# Shaping a nanobody around a helical leucine

A leucine on a helix was the landmark of this site on a bacterial DUF4258 domain-containing protein, the target for our nanobody. The structures, like the effects of each substitution, were inferred by computational prediction, and nothing was measured.

The target sequence: MKHIIFSDHALKQMLERGASREEIIQTIRHGERIPAKHGRMSYRHNFQHNGDWGGKFYRVKQVMPIVKEEKSVIVVTVYVFYF

The starting nanobody: DVQLVESGGGLVQPGGSLRLSCAASGFTIRRVYMGWFRQAPGKEREFIGAISGGSGSTWYAYSEKGRFTISRDNSKNTLYLQMNSLRPEDTAVYYCAAGVGRSSSASYYLYWGQGTLVTVSS

Computed backbone of the complex, before any changes:
């Protein structure tokens, strides 16, 4: 398996949006693979959350890293959606 | 740049109290999970407790029940740890951390401070 590398920008987005390294890794390895802009790839995977985010309760968190796939998988940014 | 800086550590006698501070920059602490950990000499890093960004709800490791209190001042972007009834076994380097979920696991915390030393000795 290719190594997964987190850019500084991705780490900050993970902090601000609520995604752990483990969730990103699981999403890349087991999630749905979808083409993204500029020749990049995205992955997405739903997680049970059943908890607070931003003062509201959500049952599900969808994690969607955007990556460049080279010799390593470079996480460029991450989107997180709460349901 | 994300940065966390702990302060307020020092030497304290058994039974004493100490308040640690953690100044955060590069992000807003109200929007994330903030936690306190410690590491005693020769031991693994240990979870103390955390505070949820949105709700401000706190939770603590079972072993720290009733002695330690986590609070924050969102206007100063600063996290606090109030430690009471200190014992020699509380001697450790104390770390604040910024994380991404309700968890006691260090793996949920993405950014860490350098630590501040607390020594409890007579």
């Amino acid at each position: 398996m290719k190594h997964i590398i987190f850019s500084d920008h991705a780490l900050k987005q993970m902090l601000e949006r609520g995604a752990s390294r483990e969730e990103i890794i699981q999403t890349i390895r087991h999630g749905e693979r979808i083409p993204a802009k500029h020749g990049r790839m995205s992955y997405r995977h739903n997680f049970q959350h059943n908890g607070d985010w931003g003062g509201k309760f959500y049952r599900v968190k969808q994690v969607m890293p955007i990556v460049k796939e080279e010799k390593s998988v470079i996480v460029v940014t991450v989107y997180v959606f709460y349901f | 740049d994300v940065q966390l800086v702990e302060s307020g550590g020092g030497l304290v006698q058994p039974g004493g109290s100490l308040r640690l501070s953690c100044a955060a920059s590069g992000f807003t602490i109200r929007r994330v999970y903030m936690g306190w950990f410690r590491q005693a000499p020769g031991k693994e890093r240990e979870f103390i407790g955390a505070i949820s960004g949105g709700s401000g709800s706190t939770w603590y490791a079972y072993s720290e029940k009733g002695r330690f209190t986590i609070s924050r001042d969102n206007s100063k972007n600063t996290l606090y740890l109030q430690m009471n009834s200190l014992r020699p076994e509380d001697t450790a380097v104390y770390y604040c951390a910024a994380g991404v979920g309700r968890s006691s696991s260090a793996s949920y915390y993405l950014y860490w401070g350098q630590g501040t030393l607390v020594t409890v000795s007579s």

That leucine was target L15. Around it sat the binder's F27 and V32, from the CDR1 loop, and A98, V100, L110 and Y111, from CDR3, while binder Y108 rested against target S20. Numbering ran sequentially along each chain, without an antibody scheme.

## Round 1: R31D/L110D

R31D/L110D ranked far lower than the starting design. Binder R31 had only grazed target W53, but L110 had nestled against target M14, L15 and R21. The variant could not be placed reliably. Burying a carboxylate against nonpolar side chains is costly, which may explain the loss, although neither substitution was tested alone.

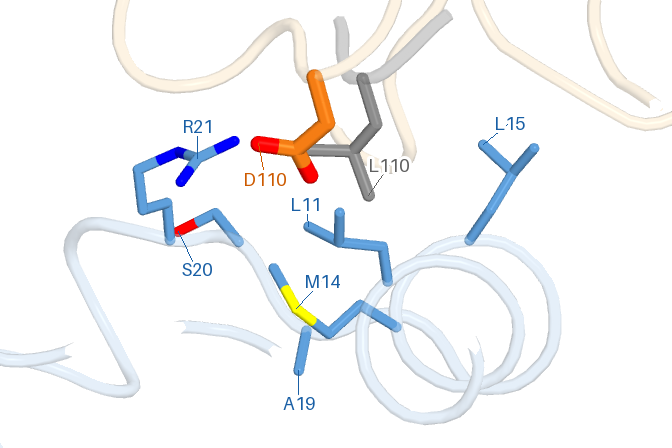
L110D near target M14, L15 and R21, with the old side chain in gray, the new in orange and target residues in blue. The close-ups each come from a single predicted structure, whose polar contacts are dashed; some don't hold up in repeat predictions, and the text doesn't count them.

## Round 2: V32Y/G54R

V32Y/G54R was predicted to diminish binding sharply. Binder V32 had leaned on target L15, and binder G54, in CDR2, had brushed target D52. An arginine near an aspartate might sound attractive, but no dependable pose emerged. Both side chains grew considerably, so crowding was one possible cause.

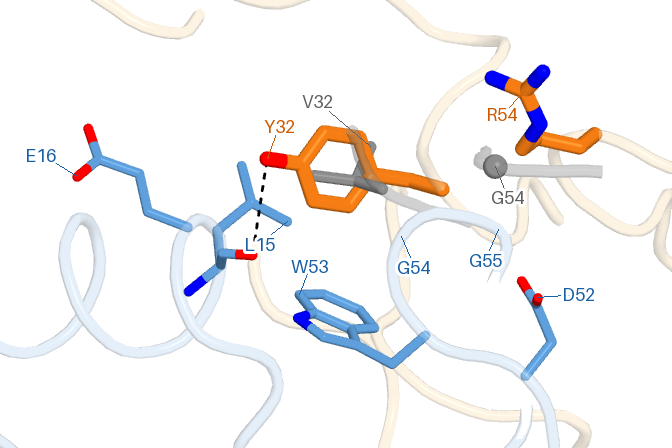
V32Y/G54R with target L15, E16, D52 and W53.

## Round 3: G54Y/V100Y

G54Y/V100Y scored far below the start. Binder V100 had fitted against target L15 and the loop of G18, A19 and S20, while binder G54 lay at the fringe. With the tyrosines present, the binding arrangement became uncertain, perhaps because a ring could not fit where valine had.

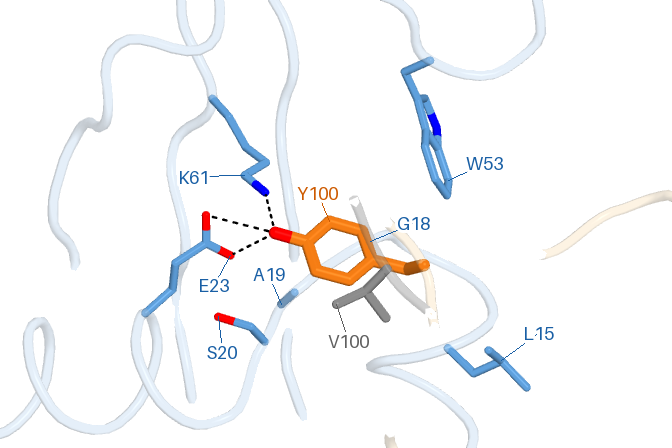
V100Y beside target L15, G18, A19 and S20.

## Round 4: V32W/S55K

The V32W/S55K variant was expected to be a much weaker binder. It put the largest side chain where valine had met target L15, and a lysine where CDR2 had skimmed target D52. No convincing complex resulted, again hinting at limited room around binder position 32.

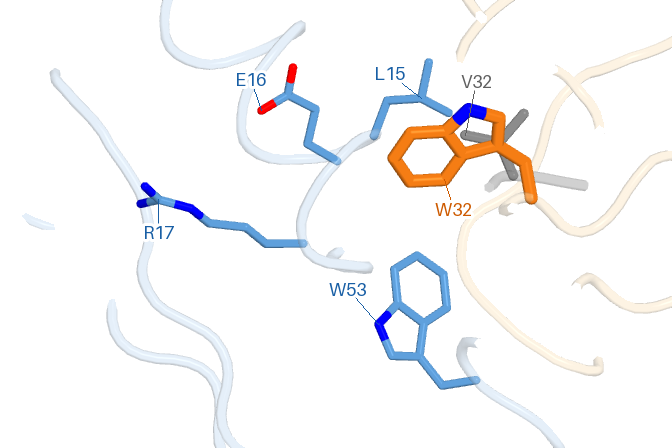
V32W among target L15, E16, R17 and W53.

## Round 5: G26K/L110F

G26K/L110F ranked far lower than the start. Binder G26, in CDR1, had lightly touched target K12, so a lysine there risked charge repulsion. Phenylalanine kept binder position 110 hydrophobic but changed the shape offered to target M14 and L15. Without a trustworthy pose, either explanation remained open.

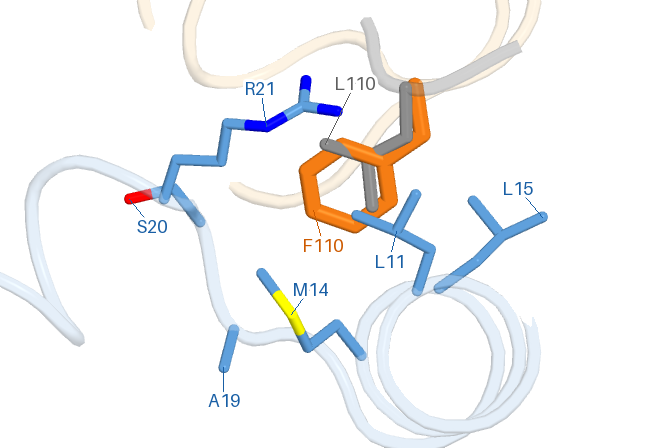
L110F facing target M14, L15 and R21.

## Round 6: Y33R/V100L

Y33R/V100L was predicted to diminish binding greatly. Binder Y33, in CDR1, had made only glancing contact with target D52 and W53, whereas V100 had sat against the target loop after L15. The variant found no reliable placement. Even leucine may have been too large there, or the tyrosine may have supported the binder's own loops.

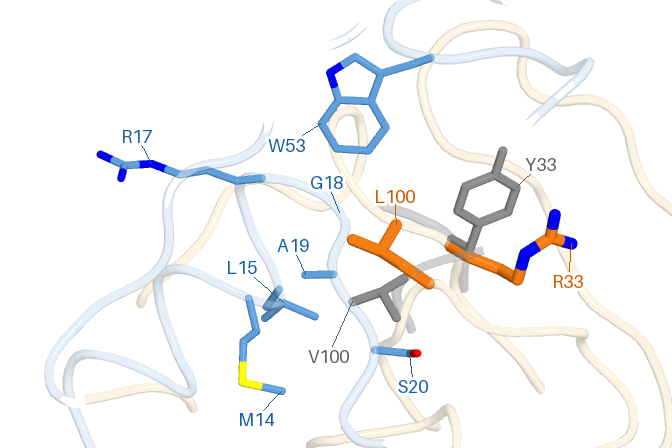
Y33R/V100L with target L15, G18, A19, S20 and W53.

## Round 7: V100A/L110Q

V100A/L110Q scored far below the start, which remained the best design so far. Both original residues had pressed on target L15. Shrinking one and making the other polar plausibly removed too much hydrophobic surface, but the pose was too uncertain to tell.

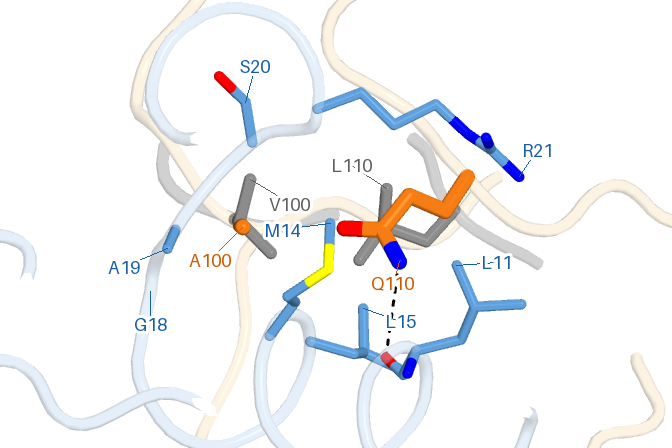
V100A/L110Q near target M14, L15, A19, S20 and R21.

## Round 8: A106P/Y108I

A106P/Y108I was predicted to boost binding greatly, and both CDR3 substitutions were carried forward. Binder position 106 had no lasting target contact before or after, and I108 merely brushed target S20, where tyrosine had packed. The contacts therefore did not explain the gain. Proline and the branched isoleucine both restrict the backbone, so they may have favored a useful loop shape.

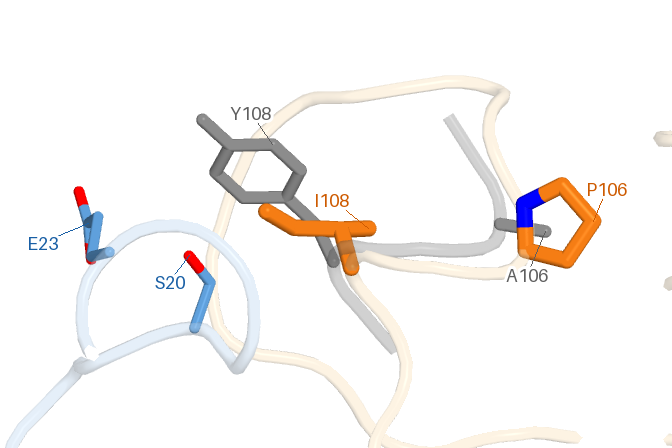
A106P/Y108I with target S20 and E23.

## Round 9: S107T/L110A

S107T/L110A ranked far lower than the new best design so far. Binder S107, in CDR3, had scarcely reached target R21, while L110 had covered target M14, L15 and R21. The variant had no dependable pose. Alanine probably left too little side chain to span that patch, though the threonine could have contributed.

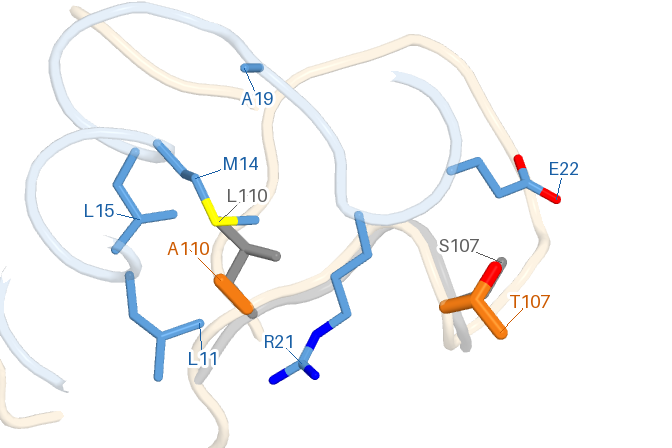
S107T/L110A beside target M14, L15, R21 and E22.

## Round 10: I29F/V100A

I29F/V100A scored above the best design so far, and both substitutions were kept. Binder position 29, in CDR1, made no steady target contact with either side chain. A100 still met target A19 and S20 but gave up L15 and G18.

Elsewhere, the backbone of binder G26 gained a hydrogen bond to target K12, and binder T28 bonded to target E16 through both backbone and side chain. The backbone of binder Y109 lost its bond to target R21. The nanobody may have settled differently, engaging CDR1 more closely. Alanine's acceptance here also cast suspicion on L110Q in round 7, although the backgrounds differed.

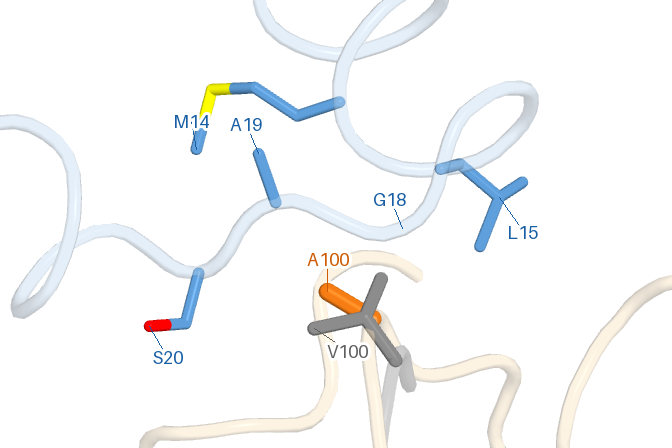
V100A against target L15, G18, A19 and S20.

## Round 11: I108L/Y111F

I108L/Y111F was expected to give a weaker binder than the round 10 design. F111 packed against target L11, K12 and L15, but lacked the hydroxyl with which tyrosine had bonded to the K12 backbone. Binder position 108 went from resting on target S20 to grazing E22. A salt bridge between binder R31 and target E16 also disappeared, so lost polar contacts were a plausible cause.

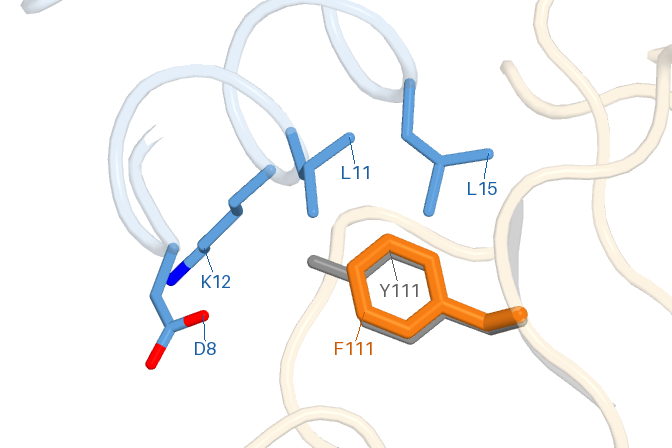
Y111F with target D8, L11, K12 and L15.

## Round 12: R31Y/Y33A

R31Y/Y33A was predicted to diminish binding sharply. Neutral Y31 could not replace arginine's salt bridge, and only skimmed target E16 and W53. A33 lost a faint contact with target D52, and binder Y111 lost its hydrogen bond to the target K12 backbone. The charge pair probably mattered, but its share was not isolated.

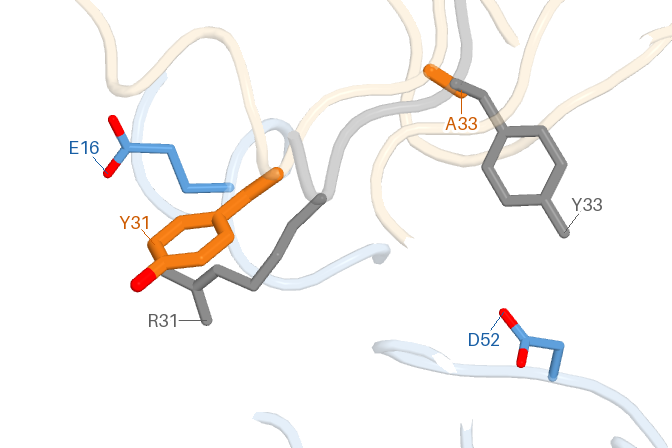
R31Y/Y33A near target E16 and D52.

## Round 13: I108N/Y111V

I108N/Y111V ranked lower than the best design so far. N108 let go of target S20, and V111 hardly reached target L15, giving up tyrosine's packing and hydrogen bond. Binder V2 and T28 gained packing, but the polar links from binder G26 and R31 vanished, and binder D1 approached the like-charged target D8. Valine seemed too short to replace the ring along this helix.

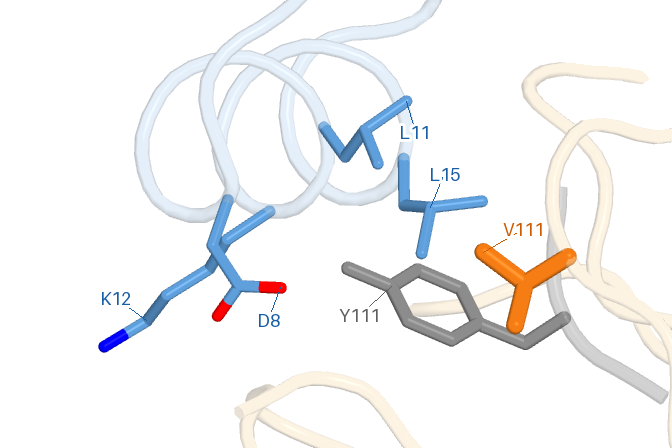
Y111V alongside target D8, L11, K12 and L15.

## Round 14: G54Q/A100Q

G54Q/A100Q scored far below the best design so far. Binder Q54 stayed at the margin, near target D52, G54 and G55. Q100 gained a hydrogen bond to the target L15 backbone and packed against L15 and G18. However, binder G26, R31 and A98 lost their respective holds on target K12, E16 and L15. The longer side chain may have won a local bond by displacing the wider interface.

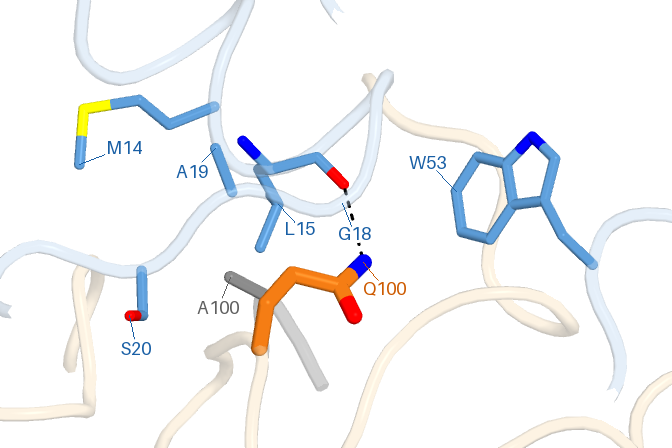
A100Q among target L15, G18, A19 and S20.

## Round 15: V32L/G54Q

With V32L/G54Q, the nanobody was expected to be a much weaker binder. Binder V32 had rested on target L15, and the variant could not be positioned with confidence. Leucine may have crowded that contact, but G54Q had also featured in the previous loss, and CDR2 may have needed glycine's flexibility.

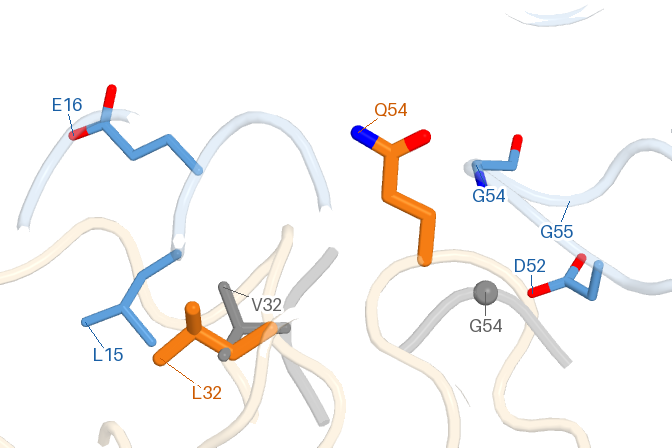
V32L/G54Q with target L15, E16, D52, G54 and G55.

## Round 16: Y33R/L110F

Y33R/L110F ranked lower than the best design so far. F110 kept leucine's partners, target M14, L15 and R21, while R33 had no lasting contact. Binder S55 and R102 gained hydrogen bonds to target D52 and H49, respectively. Against that, the R31 salt bridge and some packing by binder A98 and A100 were lost, suggesting a shift away from the central fit.

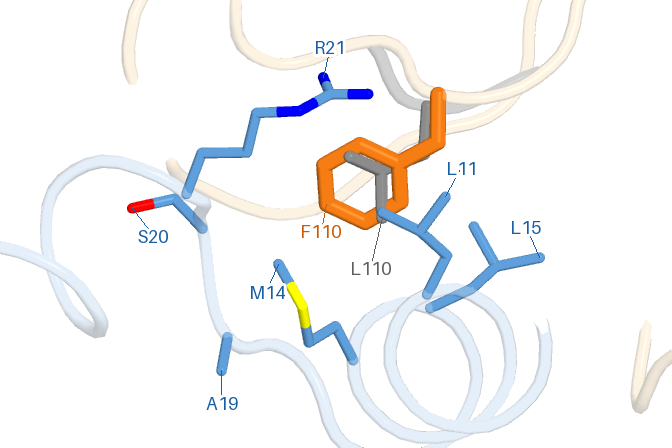
L110F against target M14, L15 and R21.

## Round 17: V32F/A100Q

V32F/A100Q was predicted to diminish binding greatly. It enlarged the small binder residues that had met target L15 and the A19–S20 stretch, and no credible pose remained. Crowding was consistent with every earlier enlargement at these positions.

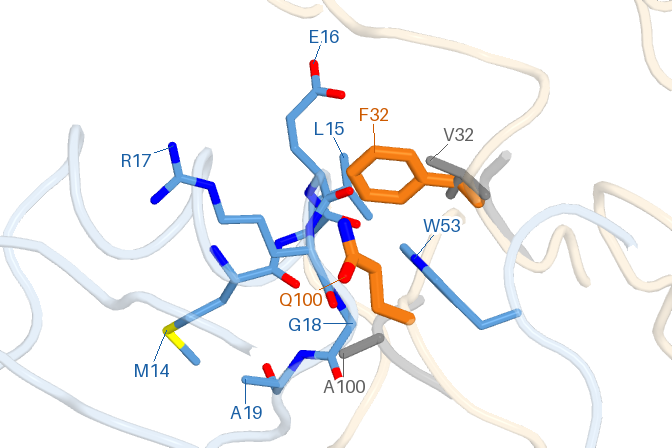
V32F/A100Q laid onto the earlier design's pose, near target L15, E16, G18 and A19.

## Round 18: R31Y/A100G

R31Y/A100G scored below the best design so far. Y31 traded the salt bridge to target E16 for packing on W53, and G100 formed a backbone-to-backbone hydrogen bond with target A19. Binder V2 and F27 gained packing, but A98 left target L15, and Y111 lost both target L11 and its bond to K12. The new contacts apparently did not repay those losses.

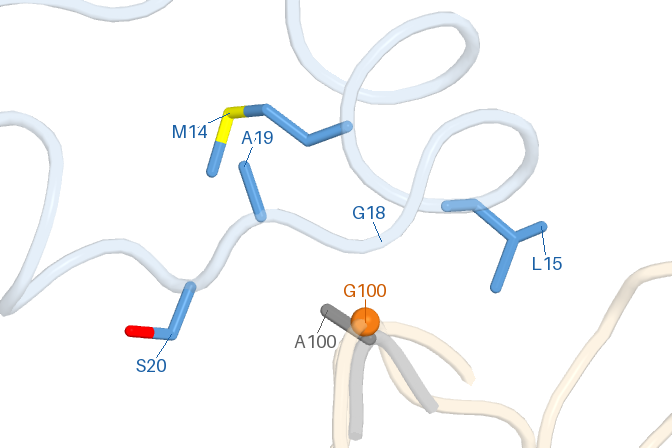
A100G beside target L15, G18, A19 and S20.

## The outcome: I29F/V100A/A106P/Y108I

The best design overall came from round 10 and carried I29F/V100A/A106P/Y108I. It ranked far higher than the start, although its predicted interface was only moderately confident.

Its sequence: DVQLVESGGGLVQPGGSLRLSCAASGFTFRRVYMGWFRQAPGKEREFIGAISGGSGSTWYAYSEKGRFTISRDNSKNTLYLQMNSLRPEDTAVYYCAAGAGRSSSPSIYLYWGQGTLVTVSS

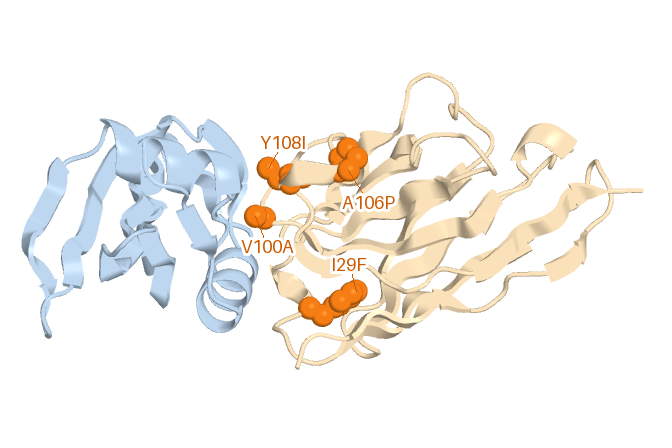
The whole final complex, with the target in pale blue, the binder in pale orange and the side chains changed by I29F/V100A/A106P/Y108I as orange spheres.

So what did this target want? The predictions favored a close hydrophobic fit around target L15, supplied by binder F27, V32, A98, L110 and Y111. Leucine suited position 110, where charged, polar, smaller and aromatic replacements all appeared in lower-ranked designs. Tyrosine suited position 111, offering both a ring and a hydroxyl.

Around that core, the predictions favored polar partners: the binder's G26 backbone for target K12, T28 and a positive R31 for target E16, and S107 for target E22. Binder A100 and I108 lay against the target loop at S20, while P106 and F29 may have helped indirectly.

Because substitutions came in pairs, these individual preferences remained inferences. Together, the predictions favored keeping binder positions 32 and 100 compact, leaving glycine at 54, and avoiding new contacts that came at the expense of the fit around target L15 or the salt bridge to E16.